Q: The target is an Mce-associated membrane protein from an unclassified Rhodococcus, possibly just one domain of it: MLYGKVRTAEDTDTSRSQAVTAARDLLPKVLSYDYNSLDASLTGATDALTGDFKSDFEQLVDSTVRPSAIERKIVTTTVVQDASVVNADQGRATVLAFINQSTTAADQQTPKIDGARLRIGLEKVDGQWLISSIDPV

The starting binder is a nanobody: QVQLVESGGGLVQPGGSLRLSCAASGFPFGFFIMNWYRQVPGQGLEWVTSIRSDGTAYYADSVKGRFTVSRDNPKSTVSLQMNSLKPEDTGVYYCMAQDKFFPDIYHWGQGTQVTVSS

Structure prediction before any mutation:
């Protein structure tokens, strides 16, 4: 029983670390795009997602993001400033992330920088942590 | 095709009320922050109010306590109740949808005129 409790605590610590690392790696891919390489950008974004959120995000991309990015020559770069795990188990995690987004566009004279605080849901799918939800908070 | 159509503008006396509506189509409404802006004659665009998909609302100081924004996500509409109207509220009111993930993805309506005059 003692060894089981120790291994469970270490497995939870591993999941917390993996979830934070995944959030830091995946968020820039989901929340960045470049009109010069839009198909690559958006494929990278949707490959980072899972579940119903993936399908909903694909609809968002096709209906608004892709047309607007092409028309206005938008480049958005997202950087994770900080991230911490709220909770995690072996298959699910919640991470709180602070991001900055830098955006340039043909109809803007100077780059714009926007900050956001996000609650990120993650699910482990076939050994990979993928994003299942993003909620600004 | 993305569309935002404002309605409900008109002429009203000082102290009166109007209710503006904005009907949205062509995009997943729940992923957008909805905003009202106004163009006052001789001035630039002024932010009036914002409402997030969960209903959390924010107001410019100049309209706090007089204006109330609301949204109906199933119907893809946003409304602006304007009470205690003043001559300085005169302008063209625009509905604007802003993507909650990408702040520079946004769409504008055509506007509706509000005139507050004796």
């Amino acid at each position: 029983m003692l060894y089981g409790k120790v291994r469970t605590a270490e497995d939870t610590d591993t999941s917390r670390s993996q979830a934070v690392t995944a959030a830091r790696d995946l968020l820039p891919k989901v929340l960045s795009y470049d009109y010069n390489s839009l198909d690559a950008s958006l494929t990278g974004a949707t490959d980072a997602l899972t579940g119903d959120f993936k399908s909903d995000f694909e609809q968002l991309v096709d209906s608004t993001v892709r047309p607007s990015a092409i028309e206005r020559k938008i480049v958005t770069t997202t950087v994770v400033q900080d991230a911490s795990v709220v909770n995690a188990d072996q298959g699910r995690a919640t991470v709180l992330a602070f991001i900055n987004q830098s955006t340039t566009a043909a109809d803007q004279q100077t780059p714009k920088i926007d900050g956001a605080r996000l609650r990120i849901g993650l699910e482990k799918v076939d050994g990979q942590w993928l994003i299942s939800s993003i909620d600004p908070v | 095709q993305v569309q935002l159509v404002e309605s409900g503008g008109g002429l009203v006396q000082p102290g009166g009320s109007l209710r503006l509506s904005c009907a949205a189509s062509g995009f997943p409404f729940g992923f957008f922050i909805m905003n009202w802006y106004r163009q006052v004659p001789g001035q630039g665009l002024e932010w009036v109010t914002s409402i997030r998909s969960d209903g959390t609302a924010y107001y410019a100081d100049s309209v706090k306590g007089r204006f109330t924004v609301s949204r109906d996500n199933p119907k893809s509409t946003v409304s602006l109740q304007m009470n205690s109207l003043k001559p300085e509220d005169t302008g063209v009111y625009y509905c604007m949808a802003q993507d909650k993930f990408f702040p520079d993805i946004y769409h504008w309506g055509q506007g509706t005129q509000v005139t507050v005059s004796s």

Where do they meet?

A: The structures and binding outcomes here are all computed, and none is measured. The nanobody's CDR1 and CDR3 loops cover a hydrophobic, largely helical patch that includes target Leu31, Phe53, Phe57, Leu60 and Val65, while CDR2 lies by the target's C-terminus. Numbering is sequential along each chain, with no antibody scheme.

Q: Can you tell me whether F31V improves or worsens binding?

A: It is predicted to worsen it. Binder Phe31 in CDR1 rests against target Asp56 and Leu60, whereas valine only grazes Leu60. The short, branched side chain probably lacks the reach, so the starting design remains the parent sequence, the one each new variant is built on.

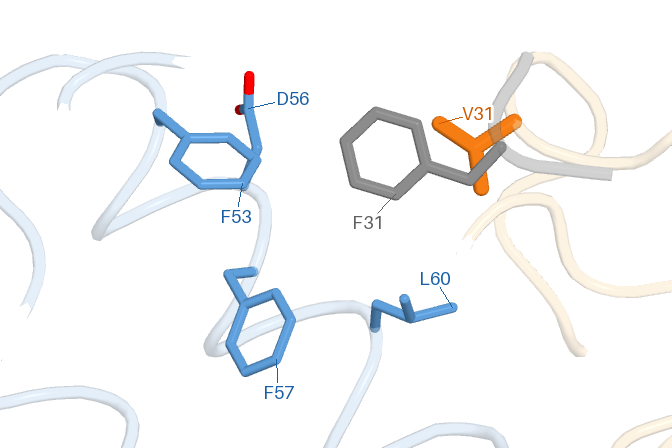
F31V is shown with the old side chain in gray, the new one in orange, and target Phe53, Asp56, Phe57 and Leu60 in blue. These views use one predicted model apiece and draw its polar contacts as dashes; a bond that most other predictions lack is treated as absent in the text.

Q: Does F102I+Y106M tend to improve or spoil binding?

A: It is expected to spoil it badly. In the parent sequence, binder Phe102 nestles among target Leu31, Tyr33, Phe57 and Val65, and binder Tyr106 leans on and hydrogen-bonds to target Arg72. The variant cannot be placed reliably on the target. Losing the aromatic rings may be the cause, but neither swap can be blamed alone.

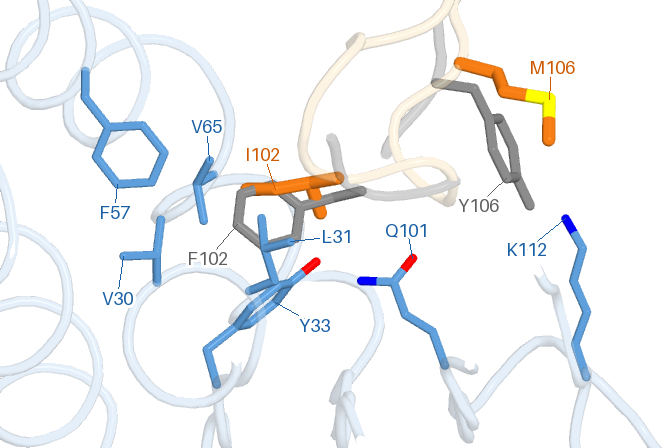
F102I+Y106M is shown with target residues including Leu31, Tyr33, Phe57 and Val65.

Q: Is G30R+D99V predicted to be an improvement on the parent sequence?

A: Yes, an improvement, and both swaps carry forward. Binder Gly30 has no stable contact, while arginine forms a salt bridge with target Asp56. Binder residue 99 touches target Leu60 either way, but valine plausibly suits that nonpolar neighbor better than a charged aspartate. Binder Lys100 also gains a hydrogen bond to the backbone of target Ile134, and binder Ile105 meets target Ser68. Either swap could be responsible.

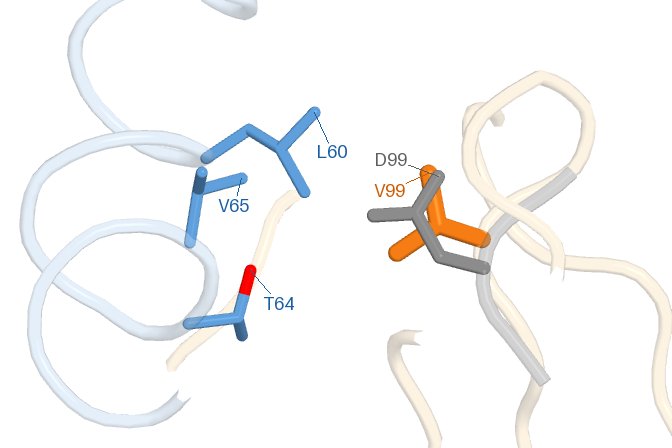
D99V is shown with target Leu60, Thr64 and Val65.

Q: Does the nanobody bind better with F101T?

A: No, far worse in the prediction. Binder Phe101 sits among target Leu31, Phe53, Phe57, Leu60 and Ile134. Threonine keeps the backbone hydrogen bond to target Gln101 but packs only against target Leu31 and Leu118. New contacts appear elsewhere, yet binder Phe31 and Val99 both lose target Leu60, suggesting that the ring both fills a hollow and positions its neighbors.

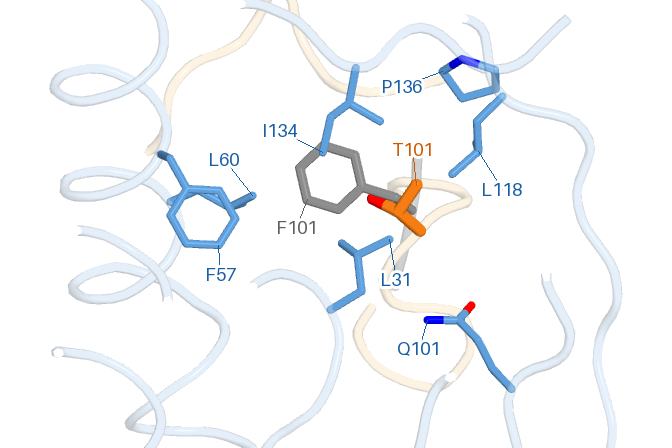
F101T is shown with target residues including Leu31, Phe57, Leu60, Gln101, Leu118 and Ile134.

Q: Does R52Y improve or worsen binding?

A: Neither; the prediction looks neutral. Binder Arg52 in CDR2 lies against target Val137, and tyrosine lies against target Pro136 instead. That seems an even trade, and the parent sequence keeps arginine.

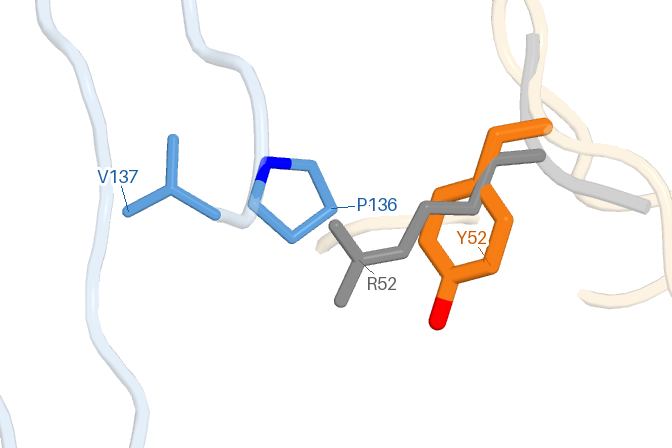
R52Y is shown with target Pro136 and Val137.

Q: Does F27L+F101Y tend to improve binding or spoil it?

A: It tends to spoil predicted binding. Binder residue 27 only brushes the target before and after. Binder Tyr101 retains target Leu31, Phe53 and Ile134 but loses Phe57 and Leu60, and binder Lys100 loses its hydrogen bond to target Ile134. A hydroxyl may fit poorly in this hydrophobic hollow, though F27L could contribute too.

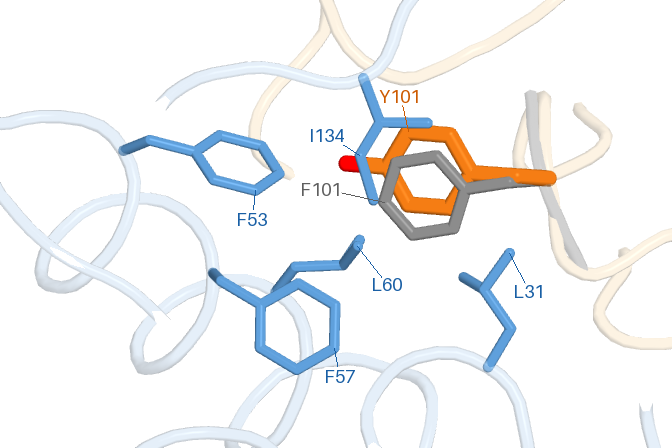
F101Y is shown with target Leu31, Phe53, Phe57, Leu60 and Ile134.

Q: Is K100Q+D104S predicted to improve on the parent sequence?

A: No, roughly equal, so it is set aside. At binder position 100, glutamine stays against target Pro136 but gives up the salt bridge to target Asp135 and the hydrogen bond to Ile134. At binder position 104, serine keeps the backbone hydrogen bond to target Arg72 but loses the salt bridge to target Lys112 and hydrogen bonds to Thr103 and Gln108. Removing a negative charge near target Asp114 may offset those losses.

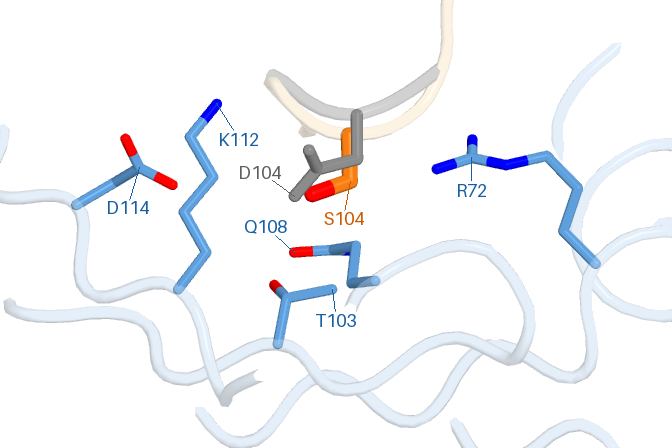
D104S is shown with target Arg72, Thr103, Gln108, Lys112 and Asp114.

Q: Is binding better with P28N?

A: No, it is computed to be about the same. Binder Pro28 rests on target Gln59 and Leu60, while asparagine only skims target Asp56, and binder Arg30 loses its salt bridge. New contacts from binder Ile105 to target Val65 and binder Tyr106 to target Arg72 may compensate. Proline stays.

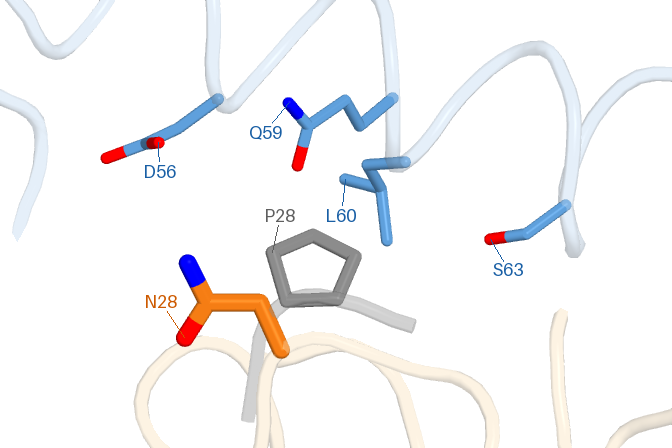
P28N is shown with target Asp56, Gln59, Leu60 and Ser63.

Q: Can you tell me whether I105V improves or worsens binding?

A: Neither, as modelled. Binder Ile105 touches target Tyr33, Thr64 and Ser68, and the smaller valine keeps only Thr64. Binder His107 gains a hydrogen bond to that same threonine, perhaps balancing the lost packing. The parent sequence is unchanged.

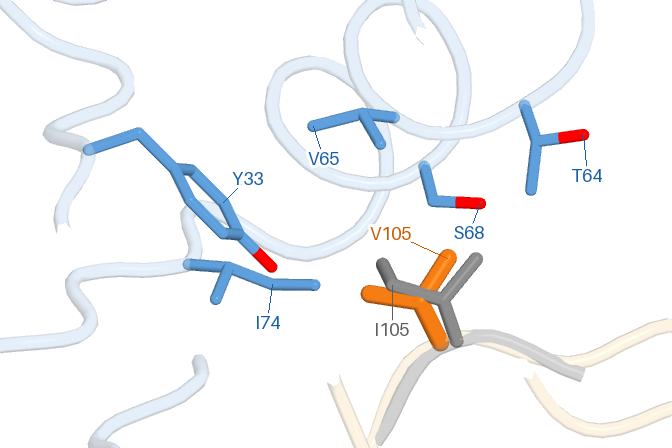
I105V is shown with target Tyr33, Thr64, Val65, Ser68 and Ile74.

Q: Does R52N tend to improve or spoil binding?

A: It seems to do neither in the prediction. Asparagine gives up binder Arg52's contact with target Val137 and finds no lasting replacement. Arginine stays, but together with the tyrosine variant, this suggests the position contributes little.

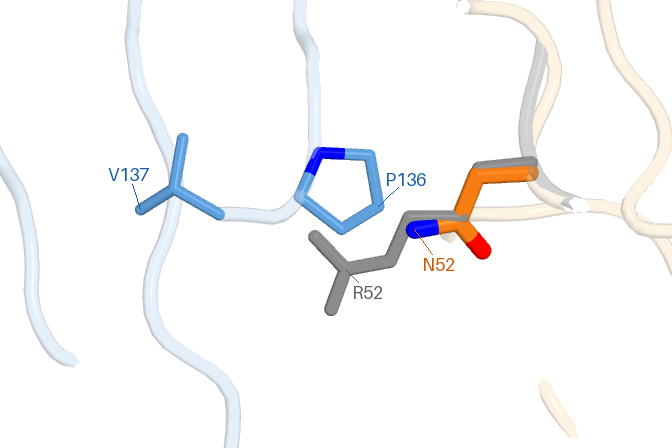
R52N is shown with target Pro136 and Val137.

Q: Is S53E predicted to be an improvement?

A: No, roughly equal, and serine stays. Binder Ser53 makes only glancing contact with target Asp135, and glutamate puts a like charge near it. The lack of a clear penalty may mean that water screens the repulsion at this edge of the site.

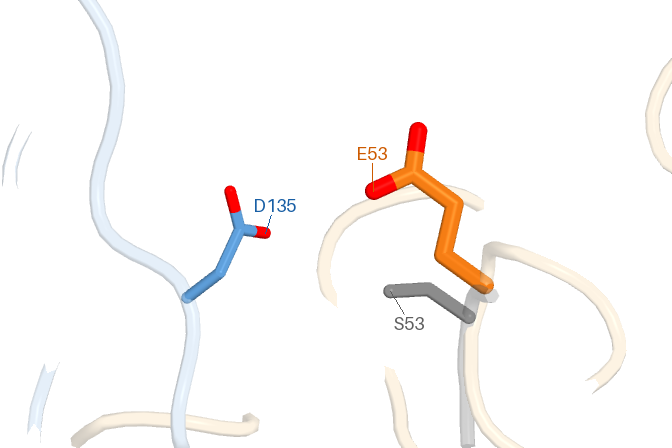
S53E is shown with target Asp135.

Q: Does the nanobody bind better with I105F?

A: Yes, it is predicted to bind better, and the swap joins the parent sequence. Where binder Ile105 meets target Tyr33, Thr64 and Ser68, phenylalanine spreads across target Thr64, Val65, Ser68, Ala69 and Ile74. The broad ring probably covers nonpolar surface along the helix and adjoining loop that isoleucine and valine leave open. Binder His107 also gains a hydrogen bond to target Thr64, but so it does in the neutral valine variant, making packing the likelier explanation.

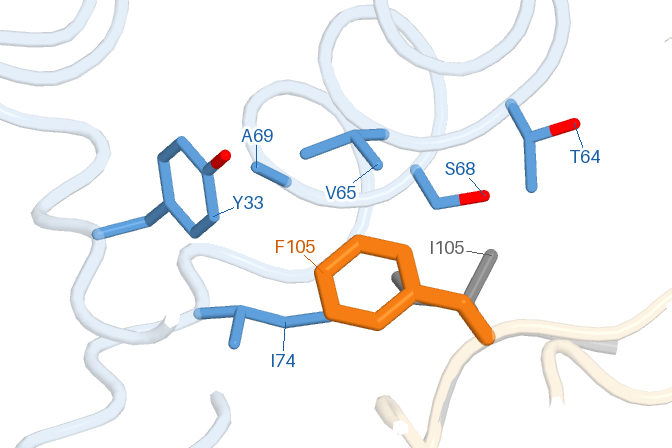
I105F is shown with target Tyr33, Thr64, Val65, Ser68, Ala69 and Ile74.

Q: Does G26A+R30P improve or worsen binding?

A: Neither; it looks neutral in the prediction and is not kept. Binder residue 26 grazes target Ser63 either way, with alanine also brushing target Gln59. Proline at binder position 30 removes the salt bridge to target Asp56 and makes no stable contact. That hints that the bridge is dispensable and D99V matters more in the earlier pair, though no variant isolates it.

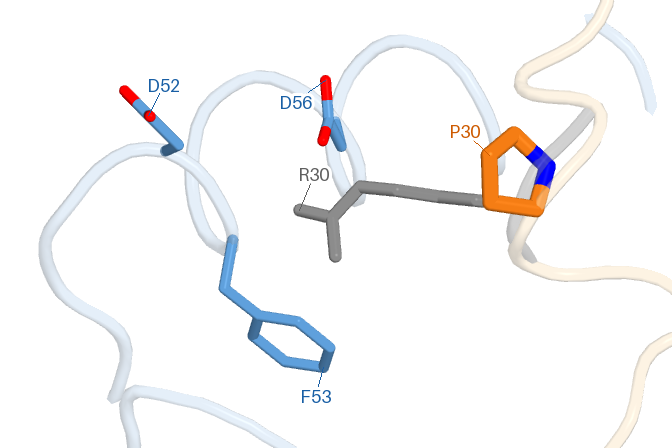
R30P is shown with target Asp52, Phe53 and Asp56.

Q: Does F31L tend to improve or spoil binding?

A: It tends to improve predicted binding, and it carries forward. Binder Phe31 now contacts target Phe53, Asp56, Phe57 and Leu60, and leucine keeps all but Phe57. The contacts alone do not explain the gain. Leucine may fit more comfortably than the ring while retaining reach that valine lacks, although the valine variant comes from an earlier parent sequence.

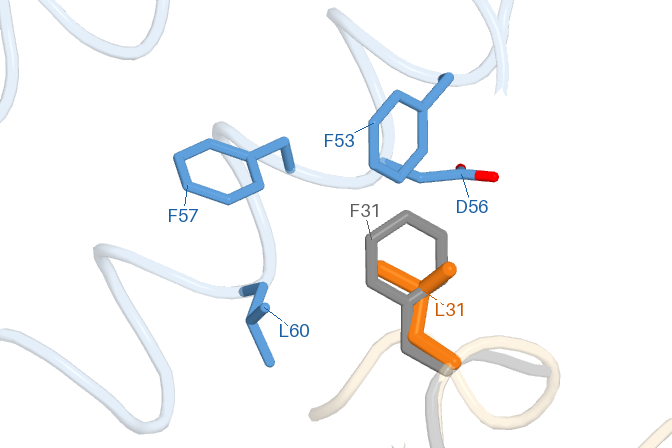
F31L is shown with target Phe53, Asp56, Phe57 and Leu60.

Q: Is F102Y predicted to improve on the parent sequence?

A: No, roughly equal, so phenylalanine stays. Tyrosine preserves binder Phe102's contacts with target Leu31, Tyr33, Phe57 and Val65, adds target Leu60, and hydrogen-bonds to the backbone of target Val30. That bond may only repay the cost of taking the hydroxyl out of water.

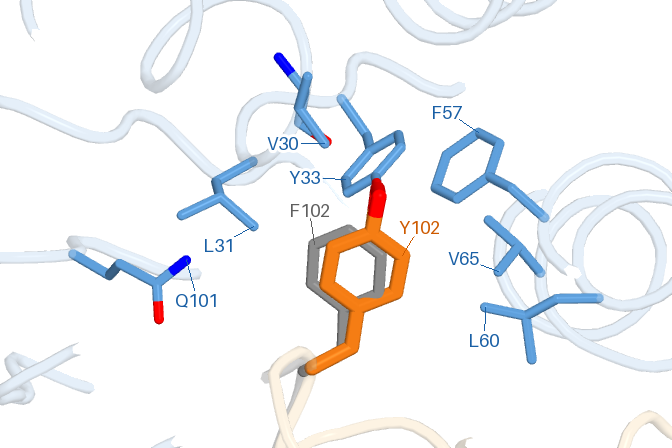
F102Y is shown with target residues including Val30, Leu31, Tyr33, Phe57, Leu60 and Val65.

Q: Which design comes out best overall?

A: The one carrying G30R+F31L+D99V+I105F. Its interface is modelled with confidence, and it is predicted to bind far better than the starting nanobody: QVQLVESGGGLVQPGGSLRLSCAASGFPFRLFIMNWYRQVPGQGLEWVTSIRSDGTAYYADSVKGRFTVSRDNPKSTVSLQMNSLKPEDTGVYYCMAQVKFFPDFYHWGQGTQVTVSS

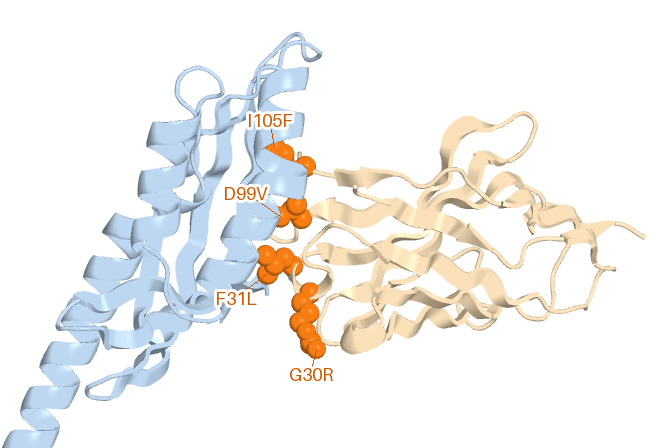
The whole final complex is shown with the target in pale blue, the binder in pale orange, and side chains that differ from the start as orange spheres.

Q: What does this target want from a binder?

A: The predictions favor a well-fitted hydrophobic core built around CDR3. That means phenylalanine at binder position 101, in the hollow lined by target Leu31, Phe53, Phe57, Leu60 and Ile134; probably an aromatic ring at binder position 102, either phenylalanine or tyrosine; and phenylalanine at binder position 105, spanning the target surface from Thr64 to Ile74. Beside target Leu60, they favor leucine at binder position 31 and, less certainly, valine at 99, whose benefit appears only together with binder Arg30.

The rim seems more forgiving: swaps at binder positions 28, 52 and 53, and paired swaps at 26 and 30 or 100 and 104, leave predicted binding about level even when salt bridges vanish. The changes to avoid in the binder are threonine at 101, probably tyrosine there too, valine at 31, and removing the rings at 102 and 106 together.